The target, a HicB-like antitoxin domain-containing protein: MRYAVVIEKAEGNYSAYVPDLPGCVATGETVAAVEAEIREAIRFHIDGLKDDGLPAPAPTSLAVSIET

The starting design, a 78-residue minibinder: SLEARFDEIFRMVDELPISEFKIRRIKRLLFQAKNSKDPETVAKVLQVAIDQVEAAGVDADELLKKIRELKEAYEALQ

Here is the predicted structure of the unmutated complex.
């Protein structure tokens, strides 16, 4: 499965969230660090759903960049 | 202290009448906030934690008040 991830730059670090997995977020000092952290956060989230006997939500979101 | 306020909130989350997965998810958010050095990021992550507590559909008014007060304290640092 592939989930869209949105990375936001903040003062001094980055944060990431997953539109299709509410509450699945991560932070990191670099883009590469936050990508690694959100990958682990997604796995943690999906494993938690399995432990509760729940299905993983379908990935229905896409993220794109639009030049303006 | 800010650390003591996190510790109190962690204890309150452990007592919520919700599934263990939901408790672990909320605690993960709180750990991420606690370990962040950037007050803006802390406030953002604390808001996500508030949203997750509200989505749990249980009576958690005191917990929510404590998290909101902590979030406001970090907002004042910005």
């Amino acid at each position: 499965m592939r989930y869209a991830v949105v990375i936001e730059k903040a003062e001094g670090n980055y944060s990431a969230y997953v539109p299709d997995l509410p509450g699945c977020v991560a932070t990191g000092e670099t883009v590469a660090a936050v990508e690694a952290e959100i990958r682990e956060a997604i796995r943690f989230h999906i494993d938690g759903l399995k432990d509760d006997g729940l299905p993983a939500p379908a990935p229905t979101s896409l993220a794109v960049s639009i030049e303006t | 202290s800010l650390e003591a306020r996190f510790d109190e909130i962690f204890r309150m989350v452990d007592e919520l009448p919700i599934s263990e997965f939901k408790i672990r998810r909320i605690k993960r958010l709180l750990f991420q906030a606690k370990n962040s050095k950037d007050p803006e990021t802390v406030a953002k992550v604390l808001q996500v934690a508030i949203d997750q507590v509200e989505a749990a559909g249980v009576d958690a008014d005191e917990l929510l008040k404590k998290i909101r007060e902590l979030k406001e304290a970090y907002e004042a640092l910005q």

The site on the target combined a helix, running through Glu37, Ala41, Phe44, His45, Gly48, Leu49 and Asp52, with strands bearing Glu8, Asn13, Ser15 and Val25 to Gly28. Loop residues, including Gly23 and Glu29, bordered the strands. All structures and changes in binding were computed, and none was measured in the laboratory. Each variant was built on, and compared with, the best design so far, called the working design.

## Variant 1: positions 29 and 38

The binder received glutamate in place of Leu29, on its second helix, and methionine in place of Asp38, in the following loop. Neither old residue had assignable contacts, because the starting design could not be placed reliably on the target. This variant was predicted to bind less strongly. It too lacked a reliable placement, leaving the cause unclear.

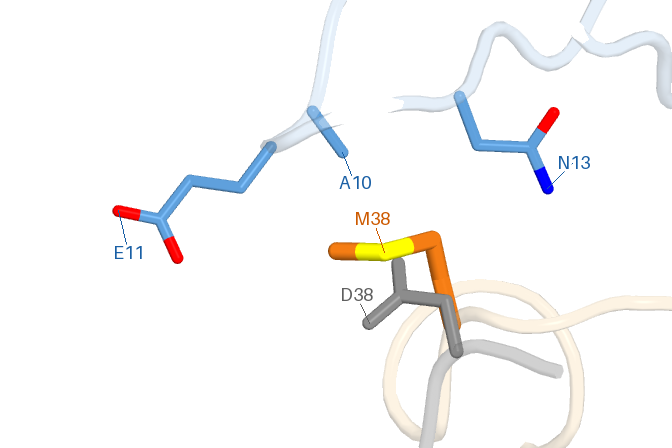
Methionine in place of Asp38, with the old side chain gray, the new one orange, and target Ala10, Glu11 and Asn13 blue. Dashes in these pictures mark polar contacts in a single prediction; only those that persist from model to model count as bonds in the text.

## Variant 2: position 35

The binder was altered by lysine in place of Asn35, a residue of unknown contacts at the end of the second helix. Its predicted grip was thereby tightened, and this became the working design. Lys35 hydrogen-bonded to target Thr27, including its backbone. The longer side chain may have helped anchor the helix to that strand.

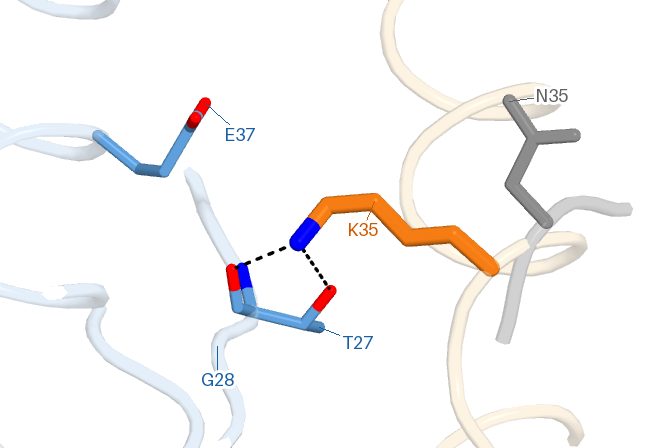
Lysine in place of Asn35, with target Thr27, Gly28 and Glu37.

## Variant 3: position 32

Phenylalanine was put in place of Gln32, a second-helix residue that lay against target Ala26 and hydrogen-bonded to Thr27 and Glu37. Per the model, the change probably lowered affinity greatly. No dependable binding position remained, plausibly because a bulky ring cannot reproduce the hydrogen bonds of a glutamine amide.

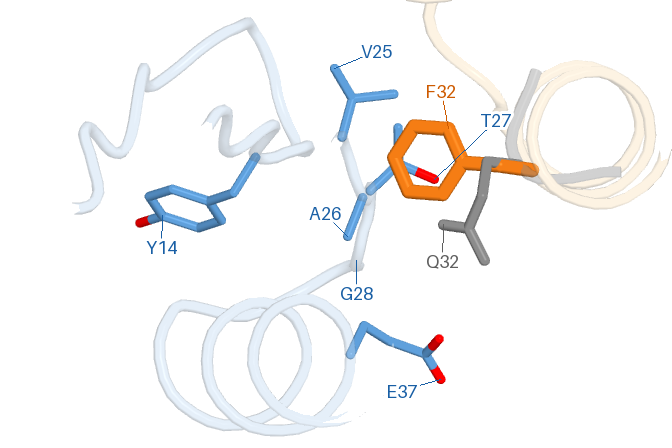
Phenylalanine in place of Gln32, overlaid on the earlier pose, with target Ala26, Thr27 and Glu37.

## Variant 4: position 22

Glycine stood in place of Lys22, which grazed target Asp52 from early in the second helix. The glycine variant was expected to bind less strongly, and its position on the target became uncertain. Glycine may have destabilized the helix while also removing a positive charge near the aspartate.

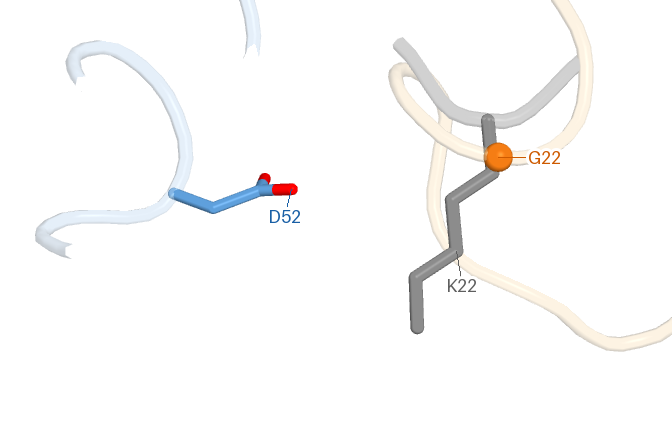
Glycine in place of Lys22, with target Asp52.

## Variant 5: position 21

The second helix was given valine in place of Phe21, which rested on target Gly48. The binder's modelled grip was thereby loosened, and no clear arrangement emerged. Glycine leaves a hollow on a helix surface, which a ring could presumably cover better than a short, branched side chain.

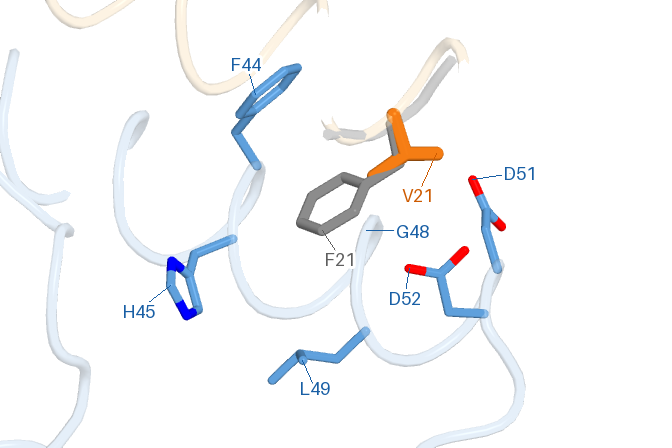
Valine in place of Phe21, with target Phe44, His45, Gly48 and Asp52.

## Variant 6: position 25

Leucine was introduced in place of Arg25, a second-helix residue in only glancing contact with target Phe44 and His45. Per the model, this probably boosted affinity greatly, and the change was carried forward. Leu25 packed against both residues, and binder Phe21 gained contact with target His45. Binder Arg28 and Gln32 lost hydrogen bonds to target Glu37, and Gln32 left target Ala26, but better burial of the aromatic patch apparently outweighed those losses.

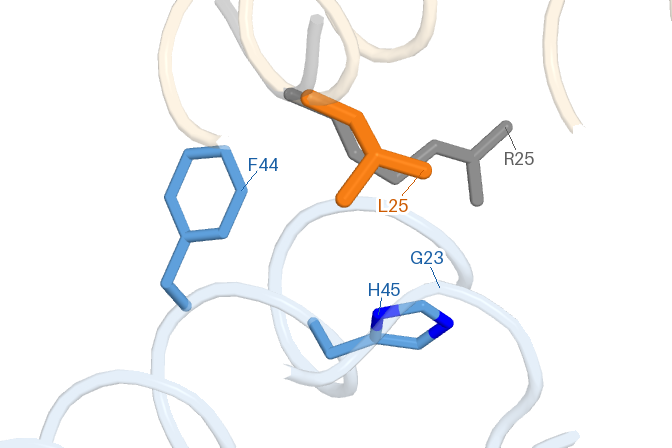
Leucine in place of Arg25, with target Gly23, Phe44 and His45.

## Variant 7: positions 21 and 25

This variant had leucine in place of Phe21 and phenylalanine in place of Leu25. Both old residues touched target Phe44 and His45, and Phe21 also covered target Gly48, Leu49 and Asp52. The variant was predicted to bind far less strongly and could not be placed with confidence. Since the swap preserved composition, shape at each position seemed to matter beyond hydrophobicity.

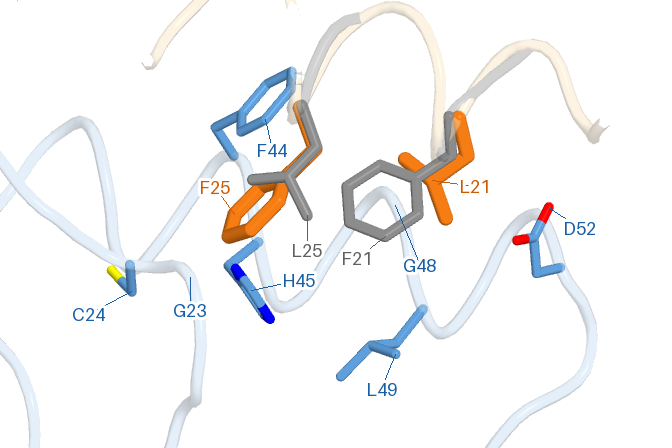
Leucine in place of Phe21 and phenylalanine in place of Leu25, overlaid on the earlier pose, with target Phe44, His45 and Gly48.

## Variant 8: positions 21 and 44

The binder took aspartate in place of Phe21, which lay along the target helix, and arginine in place of Lys44, a third-helix residue salt-bridged to target Glu8. Its computed grip was loosened sharply, with no trustworthy complex. A carboxylate near target Asp52 seemed unfavorable, although the effects of the two changes could not be separated.

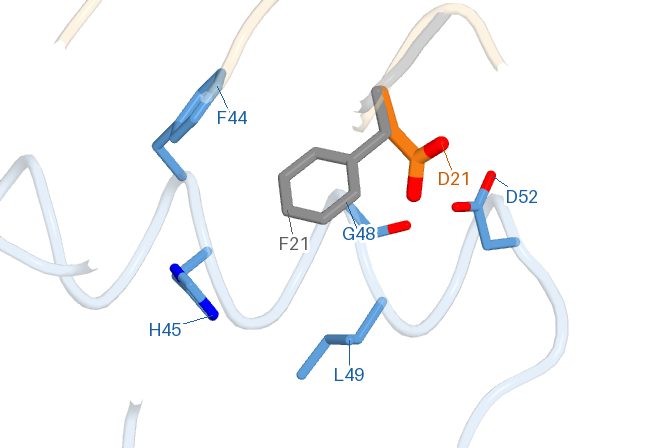
Aspartate in place of Phe21, overlaid on the earlier pose, with target Phe44, Leu49 and Asp52.

## Variant 9: position 28

Phenylalanine was put in place of Arg28, which reached from the second helix to hydrogen-bond with the target's Val25 backbone and lie across Ala41 and Phe44. According to the model, affinity probably fell steeply. The ring touched only Ala41, and binder Phe21 lost target Leu49, although binder Gln32 regained target Ala26 and Glu37. Arginine apparently offered both reach and hydrogen bonding that the ring lacked.

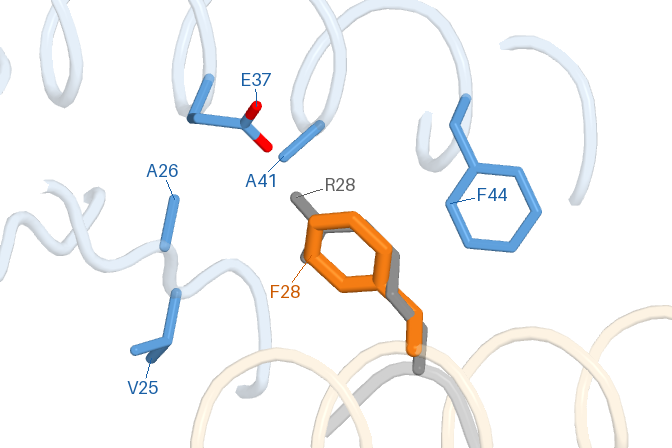
Phenylalanine in place of Arg28, with target Val25, Ala41 and Phe44.

## Variant 10: position 21

Histidine stood in place of Phe21, whose contacts spanned the target helix from Phe44 to Asp52. The histidine variant was expected to bind less strongly. His21 kept only target His45 and Gly48, while binder Gln32 and Asp38 picked up target Ala26 and Asn13, respectively. The smaller, more polar ring probably covered the helix less well.

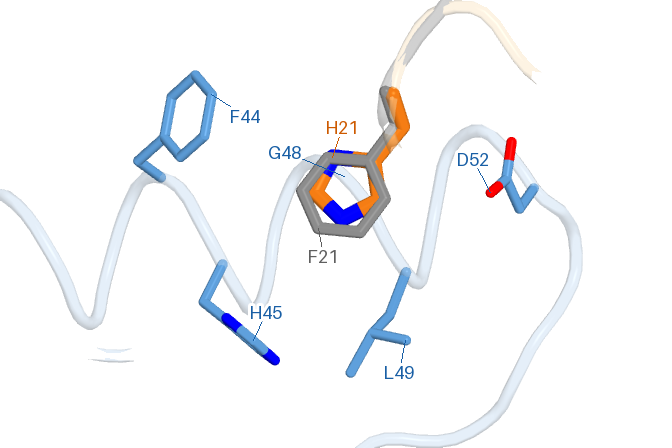
Histidine in place of Phe21, with target Phe44, His45, Gly48, Leu49 and Asp52.

## Variant 11: position 28

The binder was altered by serine in place of Arg28, which linked the target's Val25 backbone with Ala41 and Phe44. Its predicted grip was thereby greatly loosened, and its placement became unreliable. Serine can hydrogen-bond but was probably too short to span strand and helix.

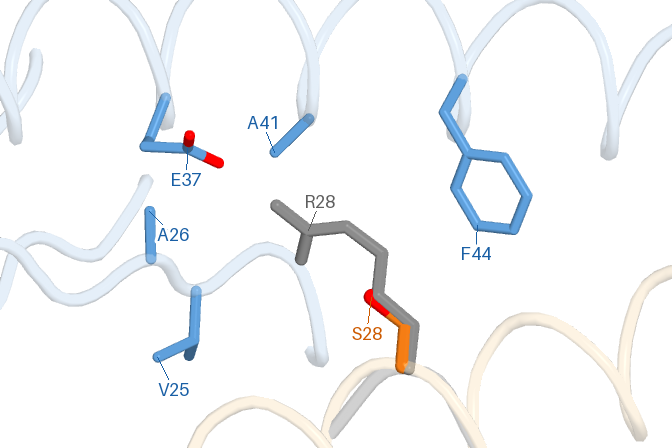
Serine in place of Arg28, overlaid on the earlier pose, with target Val25, Ala41 and Phe44.

## Variant 12: position 25

Phenylalanine was introduced alone in place of Leu25, which sat against target Phe44 and His45. Per the model, this probably lowered affinity. The ring kept both partners and added target Gly23, and binder Gln32 and Lys44 gained contacts, but binder Phe21 lost target His45 and Leu49. The larger residue may have crowded its neighbor. The steeper drop in variant 7 suggested that leucine at position 21 had imposed a further cost.

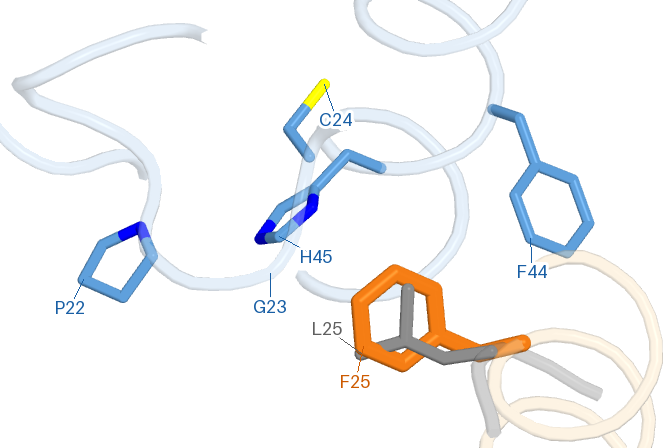
Phenylalanine in place of Leu25, with target Gly23, Phe44 and His45.

## Variant 13: position 28

Glutamate stood in place of Arg28, the partner of target Val25, Ala41 and Phe44. This variant was computed to bind far less strongly. Glu28 made no lasting contact and binder Leu25 lost target Phe44, despite added packing at target Ala26 and Thr27. Glutamate cannot donate arginine's hydrogen bond, and target Glu37 may have repelled it.

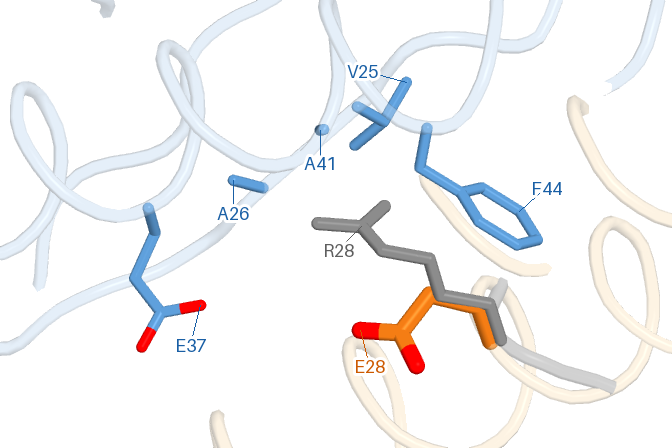
Glutamate in place of Arg28, with target Val25, Glu37 and Phe44.

## Variant 14: positions 28 and 48

The binder received leucine in place of Arg28, which bridged the target's strand and helix, and tyrosine in place of Val48, a third-helix residue resting on target Gly23 and Val25. Its modelled grip slackened greatly, leaving no well-defined complex. A lost hydrogen bond, crowding by tyrosine, or both could have been responsible.

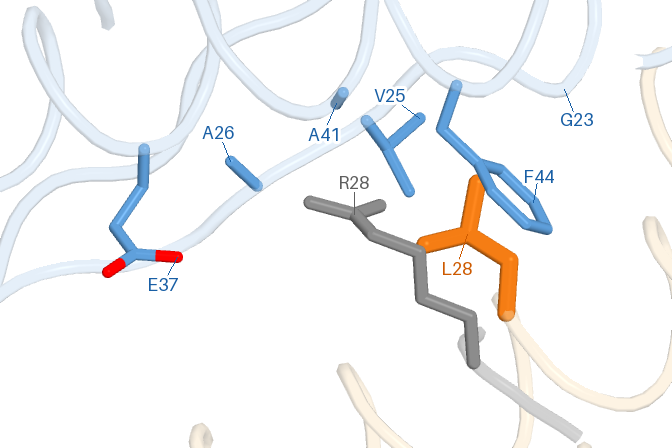
Leucine in place of Arg28, with target Val25, Ala41 and Phe44.

## Variant 15: position 44

Histidine was put in place of binder Lys44, the salt-bridge partner of target Glu8. By the model's estimate, the change probably cut affinity sharply, and the binder had no settled position. Shorter and mostly uncharged, histidine was unlikely to sustain the ion pair.

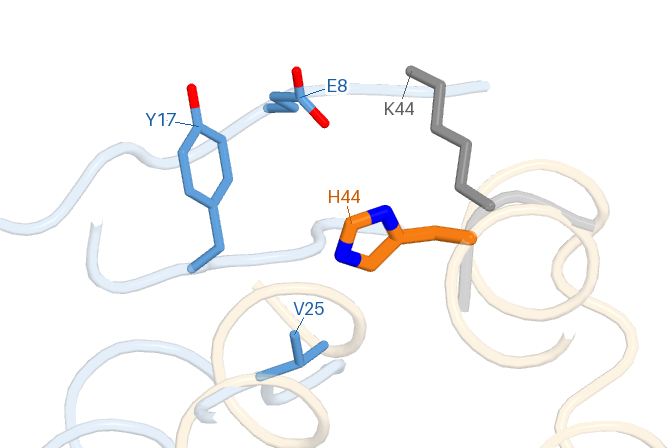
Histidine in place of Lys44, overlaid on the earlier pose, with target Glu8, Tyr17 and Val25.

## Variant 16: positions 24 and 29

The second helix carried methionine in place of Arg24, which touched target Phe44, and isoleucine in place of Leu29, which touched target Val25. This variant was predicted to bind far more strongly and became the working design. Both contacts persisted, Ile29 added target Gly23, and binder Gln32 recovered target Ala26 and its hydrogen bond to Glu37. A closer nonpolar fit was a plausible reason, but neither change was tested alone.

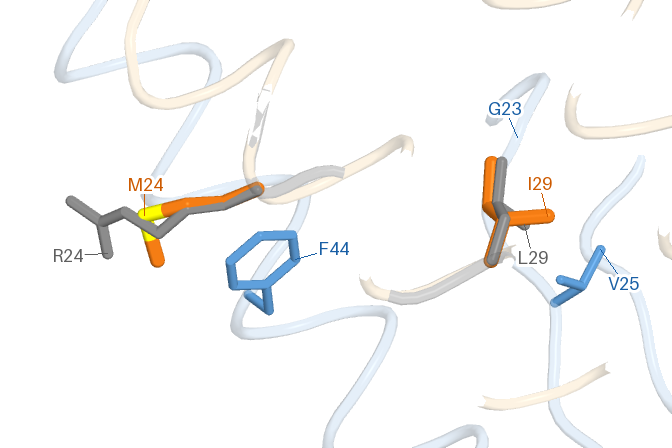
Methionine in place of Arg24 and isoleucine in place of Leu29, with target Gly23, Val25 and Phe44.

## Variant 17: position 32

The binder was altered by tyrosine in place of Gln32, which engaged target Ala26, Thr27 and Glu37. Its computed grip was thereby much loosened, and no contacts could be assigned. As with phenylalanine, a ring seemed ill suited to this polar network, even with a hydroxyl.

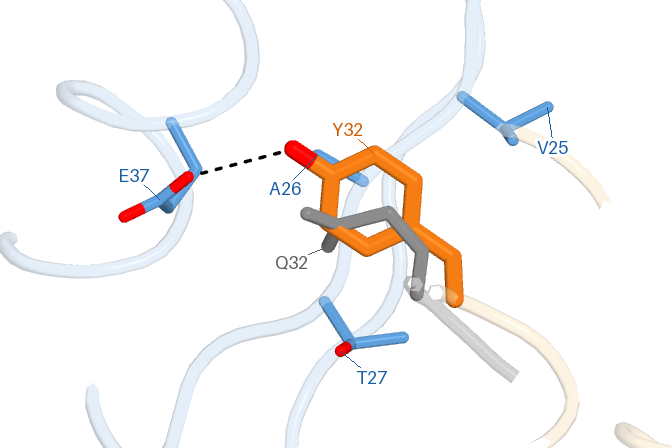
Tyrosine in place of Gln32, with target Ala26, Thr27 and Glu37.

## Variant 18: positions 37 and 44

Histidine was put in place of Lys37, a loop residue salt-bridged to target Glu29, and arginine in place of Lys44, which paired with target Glu8 and hydrogen-bonded to Ser15. Per the model, the changes probably lowered affinity greatly. His37 touched Glu29 without a salt bridge, Arg44 kept both interactions, and binder Gln32 lost its hydrogen bond to target Glu37. The lost polar interactions may explain the drop, but neither change was isolated.

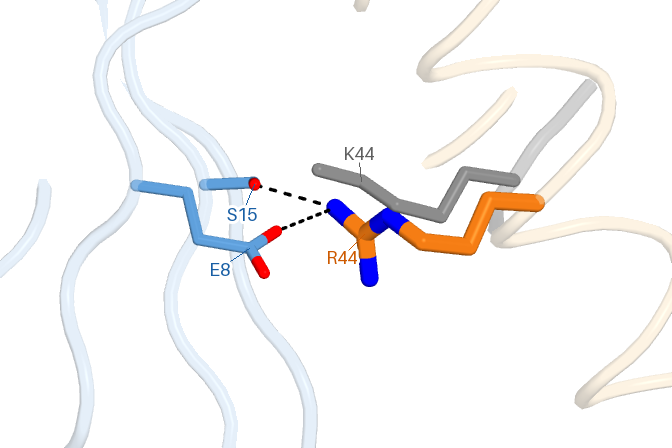
Arginine in place of Lys44, with target Glu8 and Ser15.

## The resulting design

Variant 16, carrying Met24, Leu25, Ile29 and Lys35, ranked best overall, with a confidently modelled interface and far stronger predicted binding than the start.

Its sequence: SLEARFDEIFRMVDELPISEFKIMLIKRILFQAKKSKDPETVAKVLQVAIDQVEAAGVDADELLKKIRELKEAYEALQ

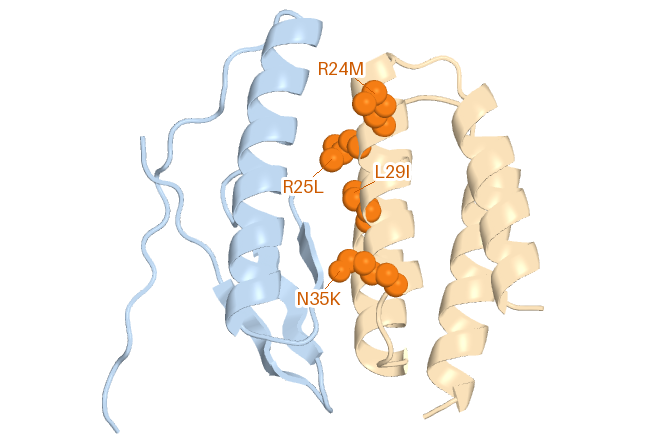
The whole final complex, with the target pale blue, the binder pale orange and side chains that differ from the start as orange spheres.

The predictions favored an interface carried by the binder's second helix, nonpolar at one end and polar at the other. Over target Phe44, His45 and Gly48, they preferred a large nonpolar ring at binder position 21 and a medium aliphatic side chain at 25, with Met24 and Ile29 favored as a pair. Along the target strand from Val25 to Thr27, they preferred long hydrogen-bond donors: binder Arg28, Gln32 and Lys35. Around these, binder lysines 22, 37 and 44 met target Asp52, Glu29 and Glu8, respectively, although Lys37 was never varied alone.

The predictions disfavored smaller or more polar residues at binder position 21, glycine at 22, arginine or phenylalanine at 25, aromatic rings at 32, histidine at 44, and every replacement tried for Arg28.